Scientist: Our nanobody covers a patch of strands, loops and helix on NmrA-like family domain-containing protein 1 from Rotaria socialis, reaching the N-terminus of the chain shown.

The target is: MKPVIVVVGATDQQGGSVINALINSNKWTVRGLSRNISSEGSQKLIANGVQIISCNIDCFDECVEAFKDAYGVFAMTNYWECGMTKEYEQGMNMVNAAKQQGVRHFIWSSLPDTKAISTVV

The starting binder is: QVQLQESGGGLVQPGGSLRLSCAASGLTTSNYFSSWYRQAPGKERELVATTYSSGSNTQYADSVKGRFTISRDNAKNTVSLQMNSLKPEDTAVYYCNLNVFEGGYSEDYWGQGTQVTVSS

Here is the predicted structure of the unmutated complex.
Amino acid sequence: MKPVIVVVGATDQQGGSVINALINSNKWTVRGLSRNISSEGSQKLIANGVQIISCNIDCFDECVEAFKDAYGVFAMTNYWECGMTKEYEQGMNMVNAAKQQGVRHFIWSSLPDTKAISTVV
Amino acid sequence: QVQLQESGGGLVQPGGSLRLSCAASGLTTSNYFSSWYRQAPGKERELVATTYSSGSNTQYADSVKGRFTISRDNAKNTVSLQMNSLKPEDTAVYYCNLNVFEGGYSEDYWGQGTQVTVSS
Repeated sequence: MKPVIVVVGATDQQGGSVINALINSNKWTVRGLSRNISSEGSQKLIANGVQIISCNIDCFDECVEAFKDAYGVFAMTNYWECGMTKEYEQGMNMVNAAKQQGVRHFIWSSLPDTKAISTVV
Repeated sequence: QVQLQESGGGLVQPGGSLRLSCAASGLTTSNYFSSWYRQAPGKERELVATTYSSGSNTQYADSVKGRFTISRDNAKNTVSLQMNSLKPEDTAVYYCNLNVFEGGYSEDYWGQGTQVTVSS
């Protein structure tokens, strides 16, 4: 069995780079979050062996289910696309879900691209 | 050891229906994501449908929405794909996948595949 890493923002540019690094090491199960499995980005990830799971990160219960038995979570949110209040709410949902599920490592990267913020749970 | 056995494939006319079934043996937990994939000759493998426990985690490829329904029966350890209004473009080998997880770790299990042919 391999440790599970959940990637939030899996079809975004930065999420795709994280997933490529994880896949190339061949040491992880990658669980990518996407609500559209037909998108070109999702299809590329599926072809590379990524497990695609539906999750609305605005919904706490969906985050809890998506993070079930995850070893770690790498989360990216876009401050400029969703606004500061919504980004905070999404981040708090994910942090609280990770705590509830006993996730060992939680890393949160916030855009803009000039600064990334990391949190370890 | 977990083993998956697909059944229900075959030849069907356009507009017809098939029900695929995936029986899991050696499974000791209900903690798994269930998926159906398909692969046509010369094409990449496509995720067709995935589910866990509630409708909130059920997704379908756009090409099958409204026609296909994924379901799971935990008491029988089976995963099914009801396929209605079949089209020639649904012709592919269909694979059952379970991603079984425990304690922060997971493993993928795959069936051998079952052929679905929709012939006009």

Colleague: Every structure and binding outcome here is computed, and none is measured. Numbering runs sequentially along each chain, without an antibody scheme. Each mutant is compared with the parent sequence, the best binder so far.

Scientist: In the binder's CDR3, Y105 rests against target M1, K2 and P3. Is binding lost with Y105->Q?

Colleague: Yes, predicted binding declines sharply, and no reliable pose emerges. The broad ring probably covers the target's N-terminus in a way glutamine cannot.

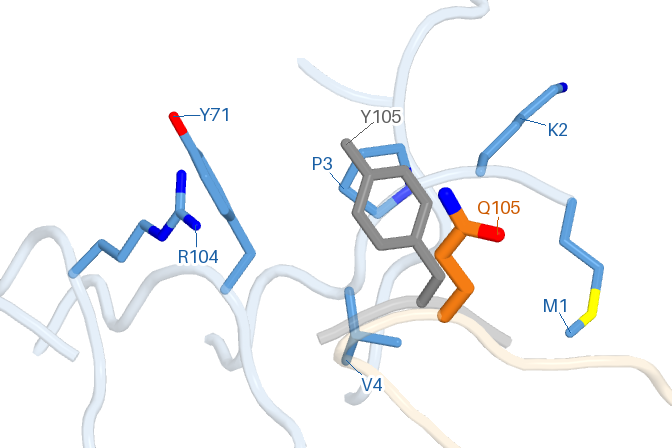
Y105->Q near target M1, K2 and P3, with the old side chain gray, the new one orange and target residues blue. These views use one predicted model apiece and draw its polar contacts as dashes; the discussion ignores those that don't recur across predictions.

Scientist: Is E102->N likely to make the binder stickier? That CDR3 glutamate only grazes target M1 and D69.

Colleague: No, likely less sticky. Asparagine grazes D69 alone. Such faint contacts explain little, though length or charge may matter.

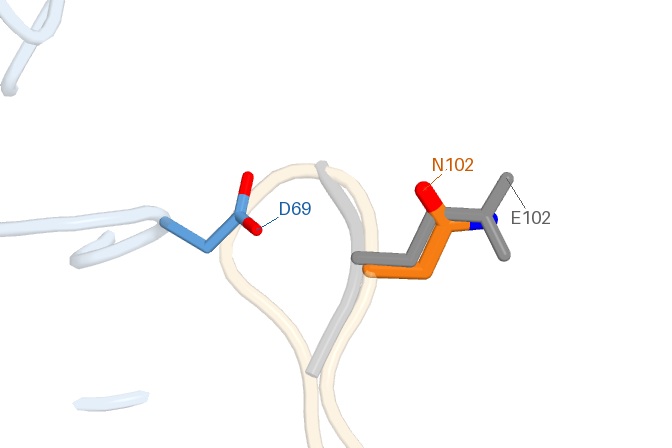
E102->N beside target D69.

Scientist: How would you tag F33->H + N99->Y: better, worse or tie? F33 in CDR1 lies against target R31 and I53, and N99 in CDR3 against Q51.

Colleague: Much worse, in the prediction, with no dependable pose. Histidine may sacrifice nonpolar packing, or tyrosine may crowd Q51; the two can't be separated.

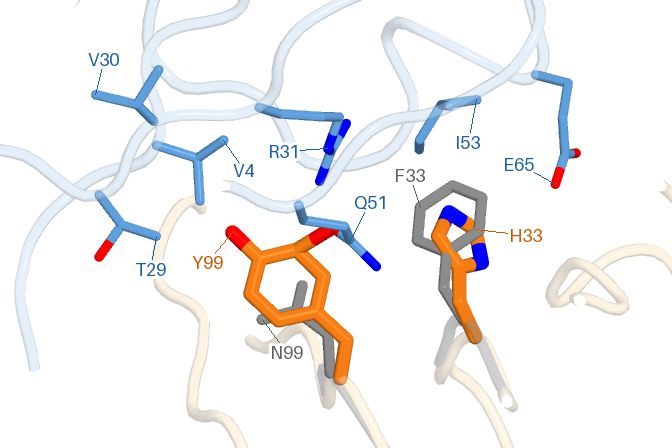
F33->H + N99->Y near target R31, Q51 and I53.

Scientist: N31 in CDR1 brushes target K68 and D69. Would you keep N31->F or drop it?

Colleague: Drop it; modelled binding suffers badly, and the pose becomes uncertain. A large nonpolar ring presumably sits poorly beside two charged residues.

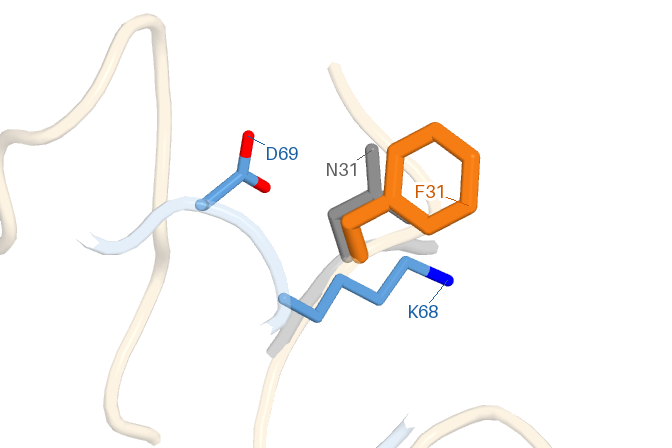
N31->F beside target K68 and D69.

Scientist: Does F33->I + S106->N improve complementarity? Binder F33 covers target R31 and I53, while S106 in CDR3 hydrogen-bonds to T29 and pairs backbones with K2.

Colleague: No, predicted binding worsens greatly, leaving no trustworthy pose. Losing the ring or enlarging the serine could each be responsible.

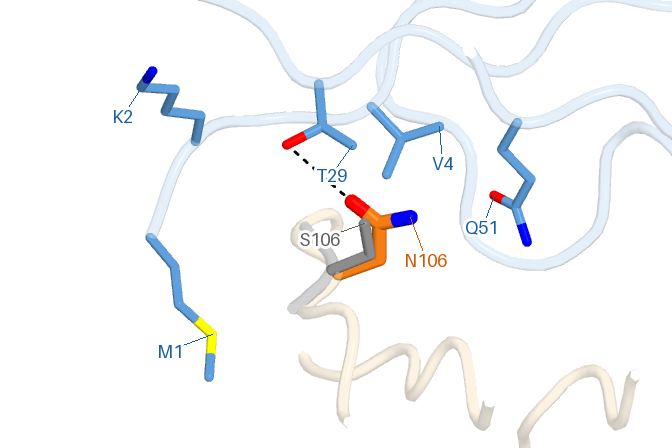
S106->N near target K2, V4 and T29.

Scientist: S56 in CDR2 touches target E62. Is binding lost with S56->A?

Colleague: No, it's predicted to be preserved. Alanine makes no lasting contact, while binder Q59 gains a hydrogen bond to target I37's backbone. The hydroxyl seems dispensable. We stay with the parent sequence.

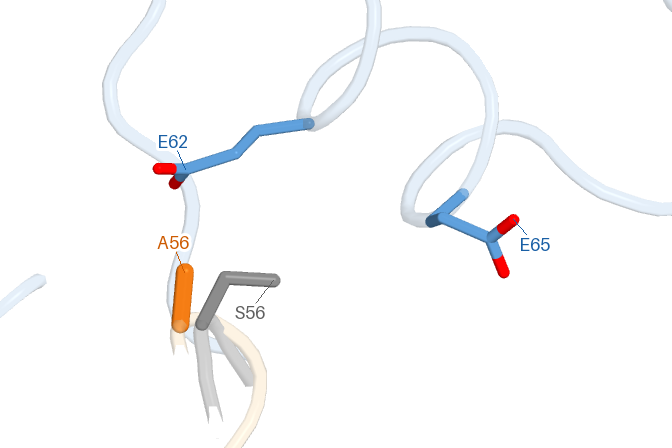
S56->A near target E62 and E65.

Scientist: Is Q59->S + G104->V likely to be stickier? Q59 in CDR2 hydrogen-bonds to the backbone of target S34 and N36 and touches R35, I37 and S54. Binder G104 pairs backbones with target V4 and D69.

Colleague: No, likely far less sticky. Serine only skims target I37 and S54. Valine keeps the V4 bond and meets D69, A70 and Y71, but binder positions 103 and 104 both lose their D69 bonds. New contacts from binder N31 and Y52 apparently cannot compensate. Lost reach and a crowded loop are both plausible causes.

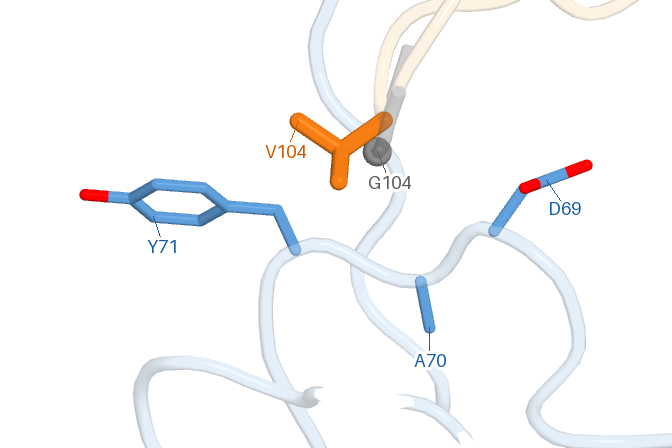
G104->V against target D69, A70 and Y71.

Scientist: What tag does S106->K get? That serine bonds to target T29 and the K2 backbone.

Colleague: Far worse, as computed, with no convincing pose. A long, positive side chain probably fits badly where a small hydroxyl sits near target K2.

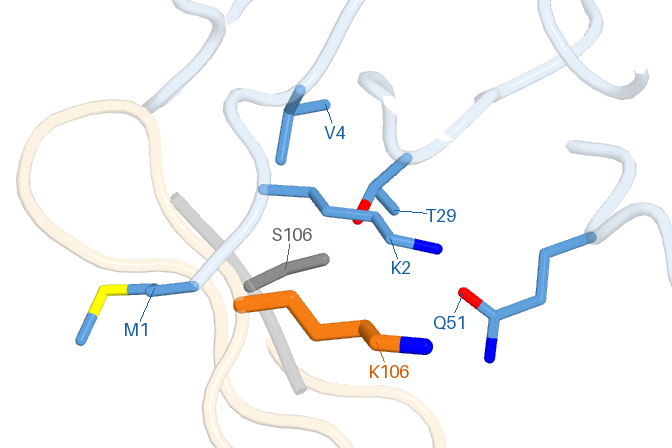
S106->K near target K2 and T29.

Scientist: The backbone of binder G103 hydrogen-bonds to target D69. Keep or drop G103->P?

Colleague: Drop it; predicted binding suffers severely, and the binder has no clear placement. Proline lacks a backbone NH and restricts the loop's shape, either of which could break that bond.

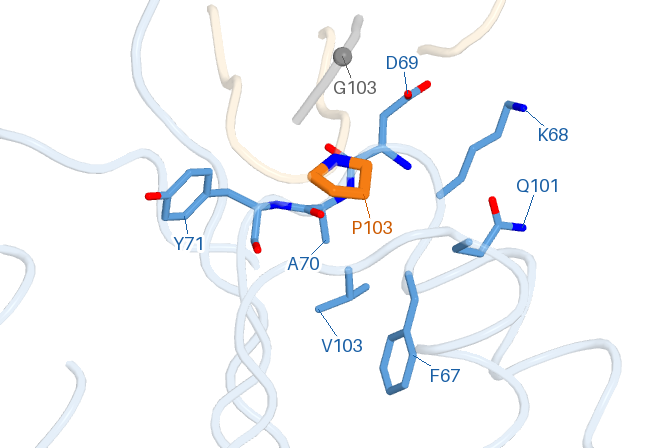
G103->P, laid onto the parent sequence's pose, near target K68, D69 and A70.

Scientist: N57 in CDR2 hydrogen-bonds to target E65. Does N57->H improve the fit?

Colleague: No, modelled binding worsens. Yet histidine keeps that bond, adds one to target S54's backbone and touches E62 and A66, while binder N31 bonds to K68. The contacts don't explain the decline.

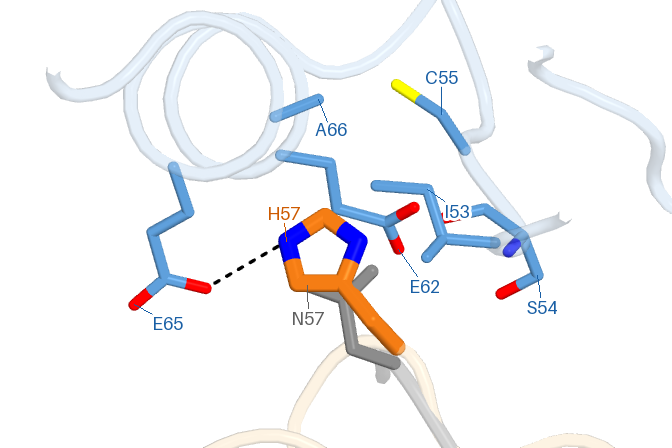
N57->H among target S54, E62, E65 and A66.

Scientist: Is binding lost with S54->T + N99->L? The binder's S54, in CDR2, hardly reaches target E65, and its N99 meets Q51.

Colleague: Yes, predicted binding falls steeply, without a settled pose. Both mutants replacing N99 fare badly, hinting that a compact amide suits target Q51, but each carries another mutation.

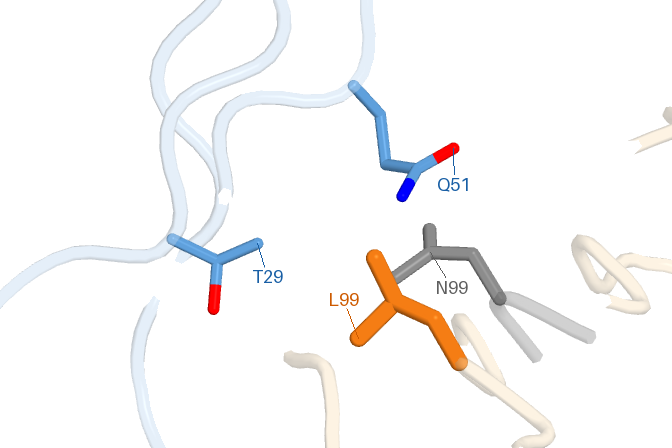
N99->L near target T29 and Q51.

Scientist: Y52 in CDR2 leans on target E65, and binder Y105 on M1, K2 and P3. Is Y52->R + Y105->F likely to be stickier?

Colleague: No, likely much less sticky, and no credible pose appears. Phenylalanine retains the ring, so the missing hydroxyl, the new arginine or both could be at fault.

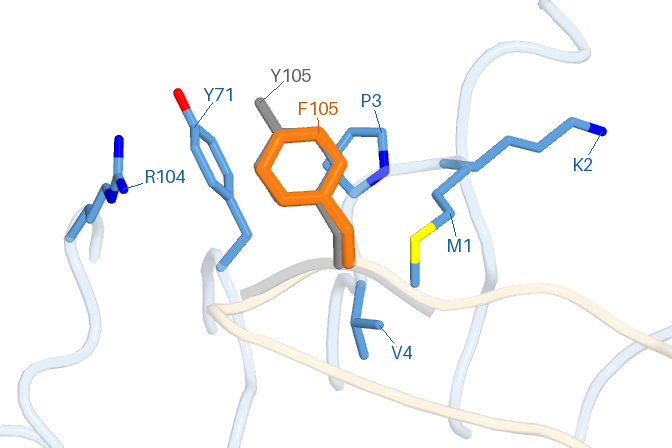
Y105->F near target M1, K2, P3 and Y71.

Scientist: F101 in CDR3 presses against target K68 and D69. How do you tag F101->L?

Colleague: Better, by prediction, so this becomes the parent sequence. Leucine touches only D69, and binder G104 loses its backbone bond there. A smaller side chain may sit more easily against this charged loop, though the contacts show no obvious gain.

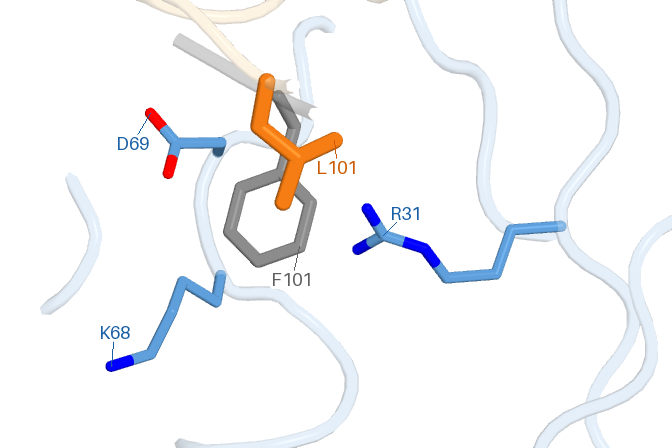
F101->L near target R31, K68 and D69.

Scientist: Binder Y52 now lies against target K68, and E102 against M1. Would you keep Y52->W + E102->A?

Colleague: Drop it; predicted binding suffers. The pose shifts, with tryptophan on target I53 and alanine just brushing D69. Binder F33 trades R31 for Q51, and framework Y37 and L47 lose target I46 and I37, respectively. Removing the glutamate may contribute, since E102->N also scores as a predicted loss.

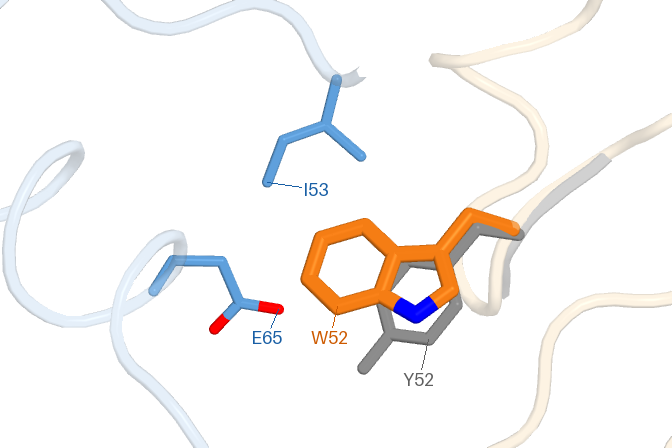
Y52->W near target I53 and E65, with the old binder laid onto the new pose.

Scientist: Does L101->F + Y105->S improve complementarity? Binder L101 touches target D69, and Y105 still covers M1, K2 and P3.

Colleague: No, computed binding is far weaker, with no reliable pose. This amounts to the starting binder with Y105->S alone, so the lost pose points to the missing tyrosine.

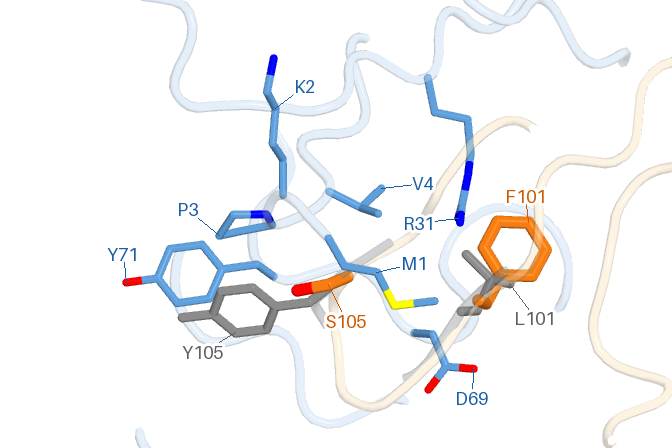
L101->F + Y105->S near target M1, K2, P3 and D69.

Scientist: Binder S56 now only grazes target E65. Is binding lost with S56->G?

Colleague: No, it's expected to hold about level. Glycine has no persistent contact, and binder Q59 stops touching target I37. As with alanine, little seems to depend on this side chain. The parent sequence stands.

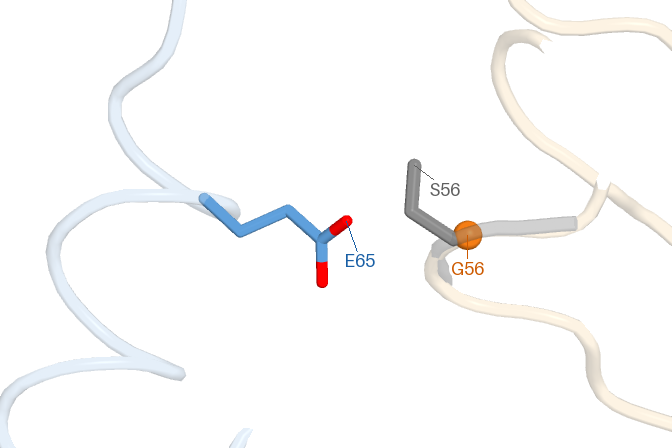
S56->G near target E65.

Scientist: Is Y105->E likely to make the binder stickier? It replaces the ring lying on target M1, K2 and P3.

Colleague: No, likely less sticky, although glutamate still touches all three. Its charge may suit nearby target K2 and R104, partly offsetting the lost ring. That could explain a milder decline than with glutamine, though the parent sequences differ.

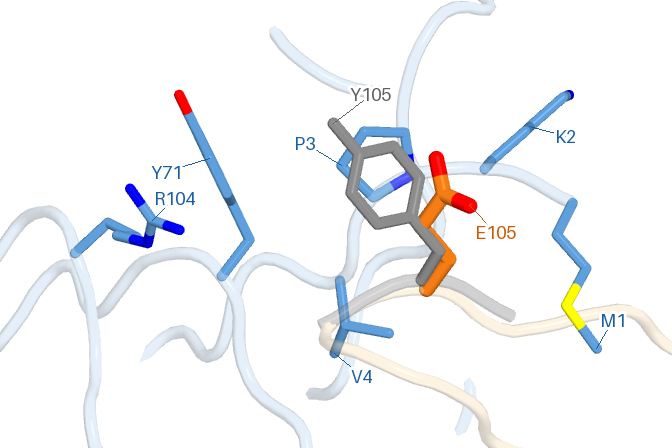
Y105->E near target M1, K2, P3 and R104.

Scientist: Binder F33 sits on target R31 and I53, and Y52 on K68. What's your tag for F33->W + Y52->Q?

Colleague: Better, as predicted, and we carry both forward. The pose shifts: tryptophan lies on target Q51 and I53 and hydrogen-bonds to Q51, while glutamine only skims I53. Binder N57 reaches I53, and Q59 gains I46 and a bond to I37's backbone, although framework Y37 and L47 each lose a contact. Tryptophan's broad ring and NH plausibly suit this strand, but neither mutation is tested alone.

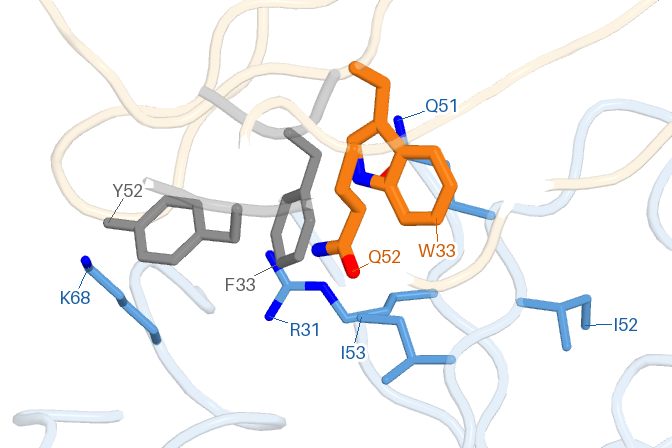
F33->W + Y52->Q near target R31, Q51, I53 and K68.

Scientist: Which design comes out best overall?

Colleague: The one carrying F33->W + Y52->Q + F101->L. It is predicted to bind far better than the start, with moderate confidence in its interface.

Its sequence is: QVQLQESGGGLVQPGGSLRLSCAASGLTTSNYWSSWYRQAPGKERELVATTQSSGSNTQYADSVKGRFTISRDNAKNTVSLQMNSLKPEDTAVYYCNLNVLEGGYSEDYWGQGTQVTVSS

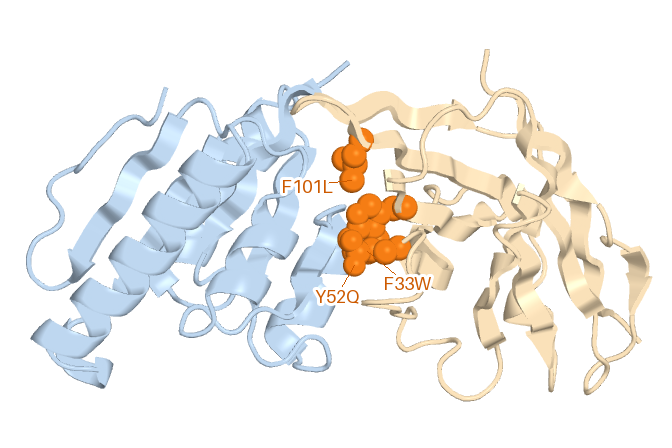
The final complex, with the target pale blue, the binder pale orange and side chains differing from the start as orange spheres.

Scientist: So what does this target want from a binder?

Colleague: The predictions favor a CDR3 fitted along the target's N-terminus. Binder Y105 covers target M1, K2, P3 and Y71, small S106 bonds to K2 and T29, and glycines 103 and 104 offer backbone bonds to D69 and V4. Leucine is preferred over phenylalanine at binder 101, and glutamate appears worth retaining at 102.

Elsewhere, they favor binder W33, introduced together with Q52, over target Q51 and I53. Binder amides supply further hydrogen bonds: N31 to target D69, N99 to Q51, N57 to the S54 backbone and Q59 to the I37 backbone. Binder 56 tolerates alanine or glycine.

They argue against replacing binder Y105, or placing phenylalanine at 31, histidine at 57, proline at 103 or lysine at 106. Extra contacts alone are no guide to better predicted binding.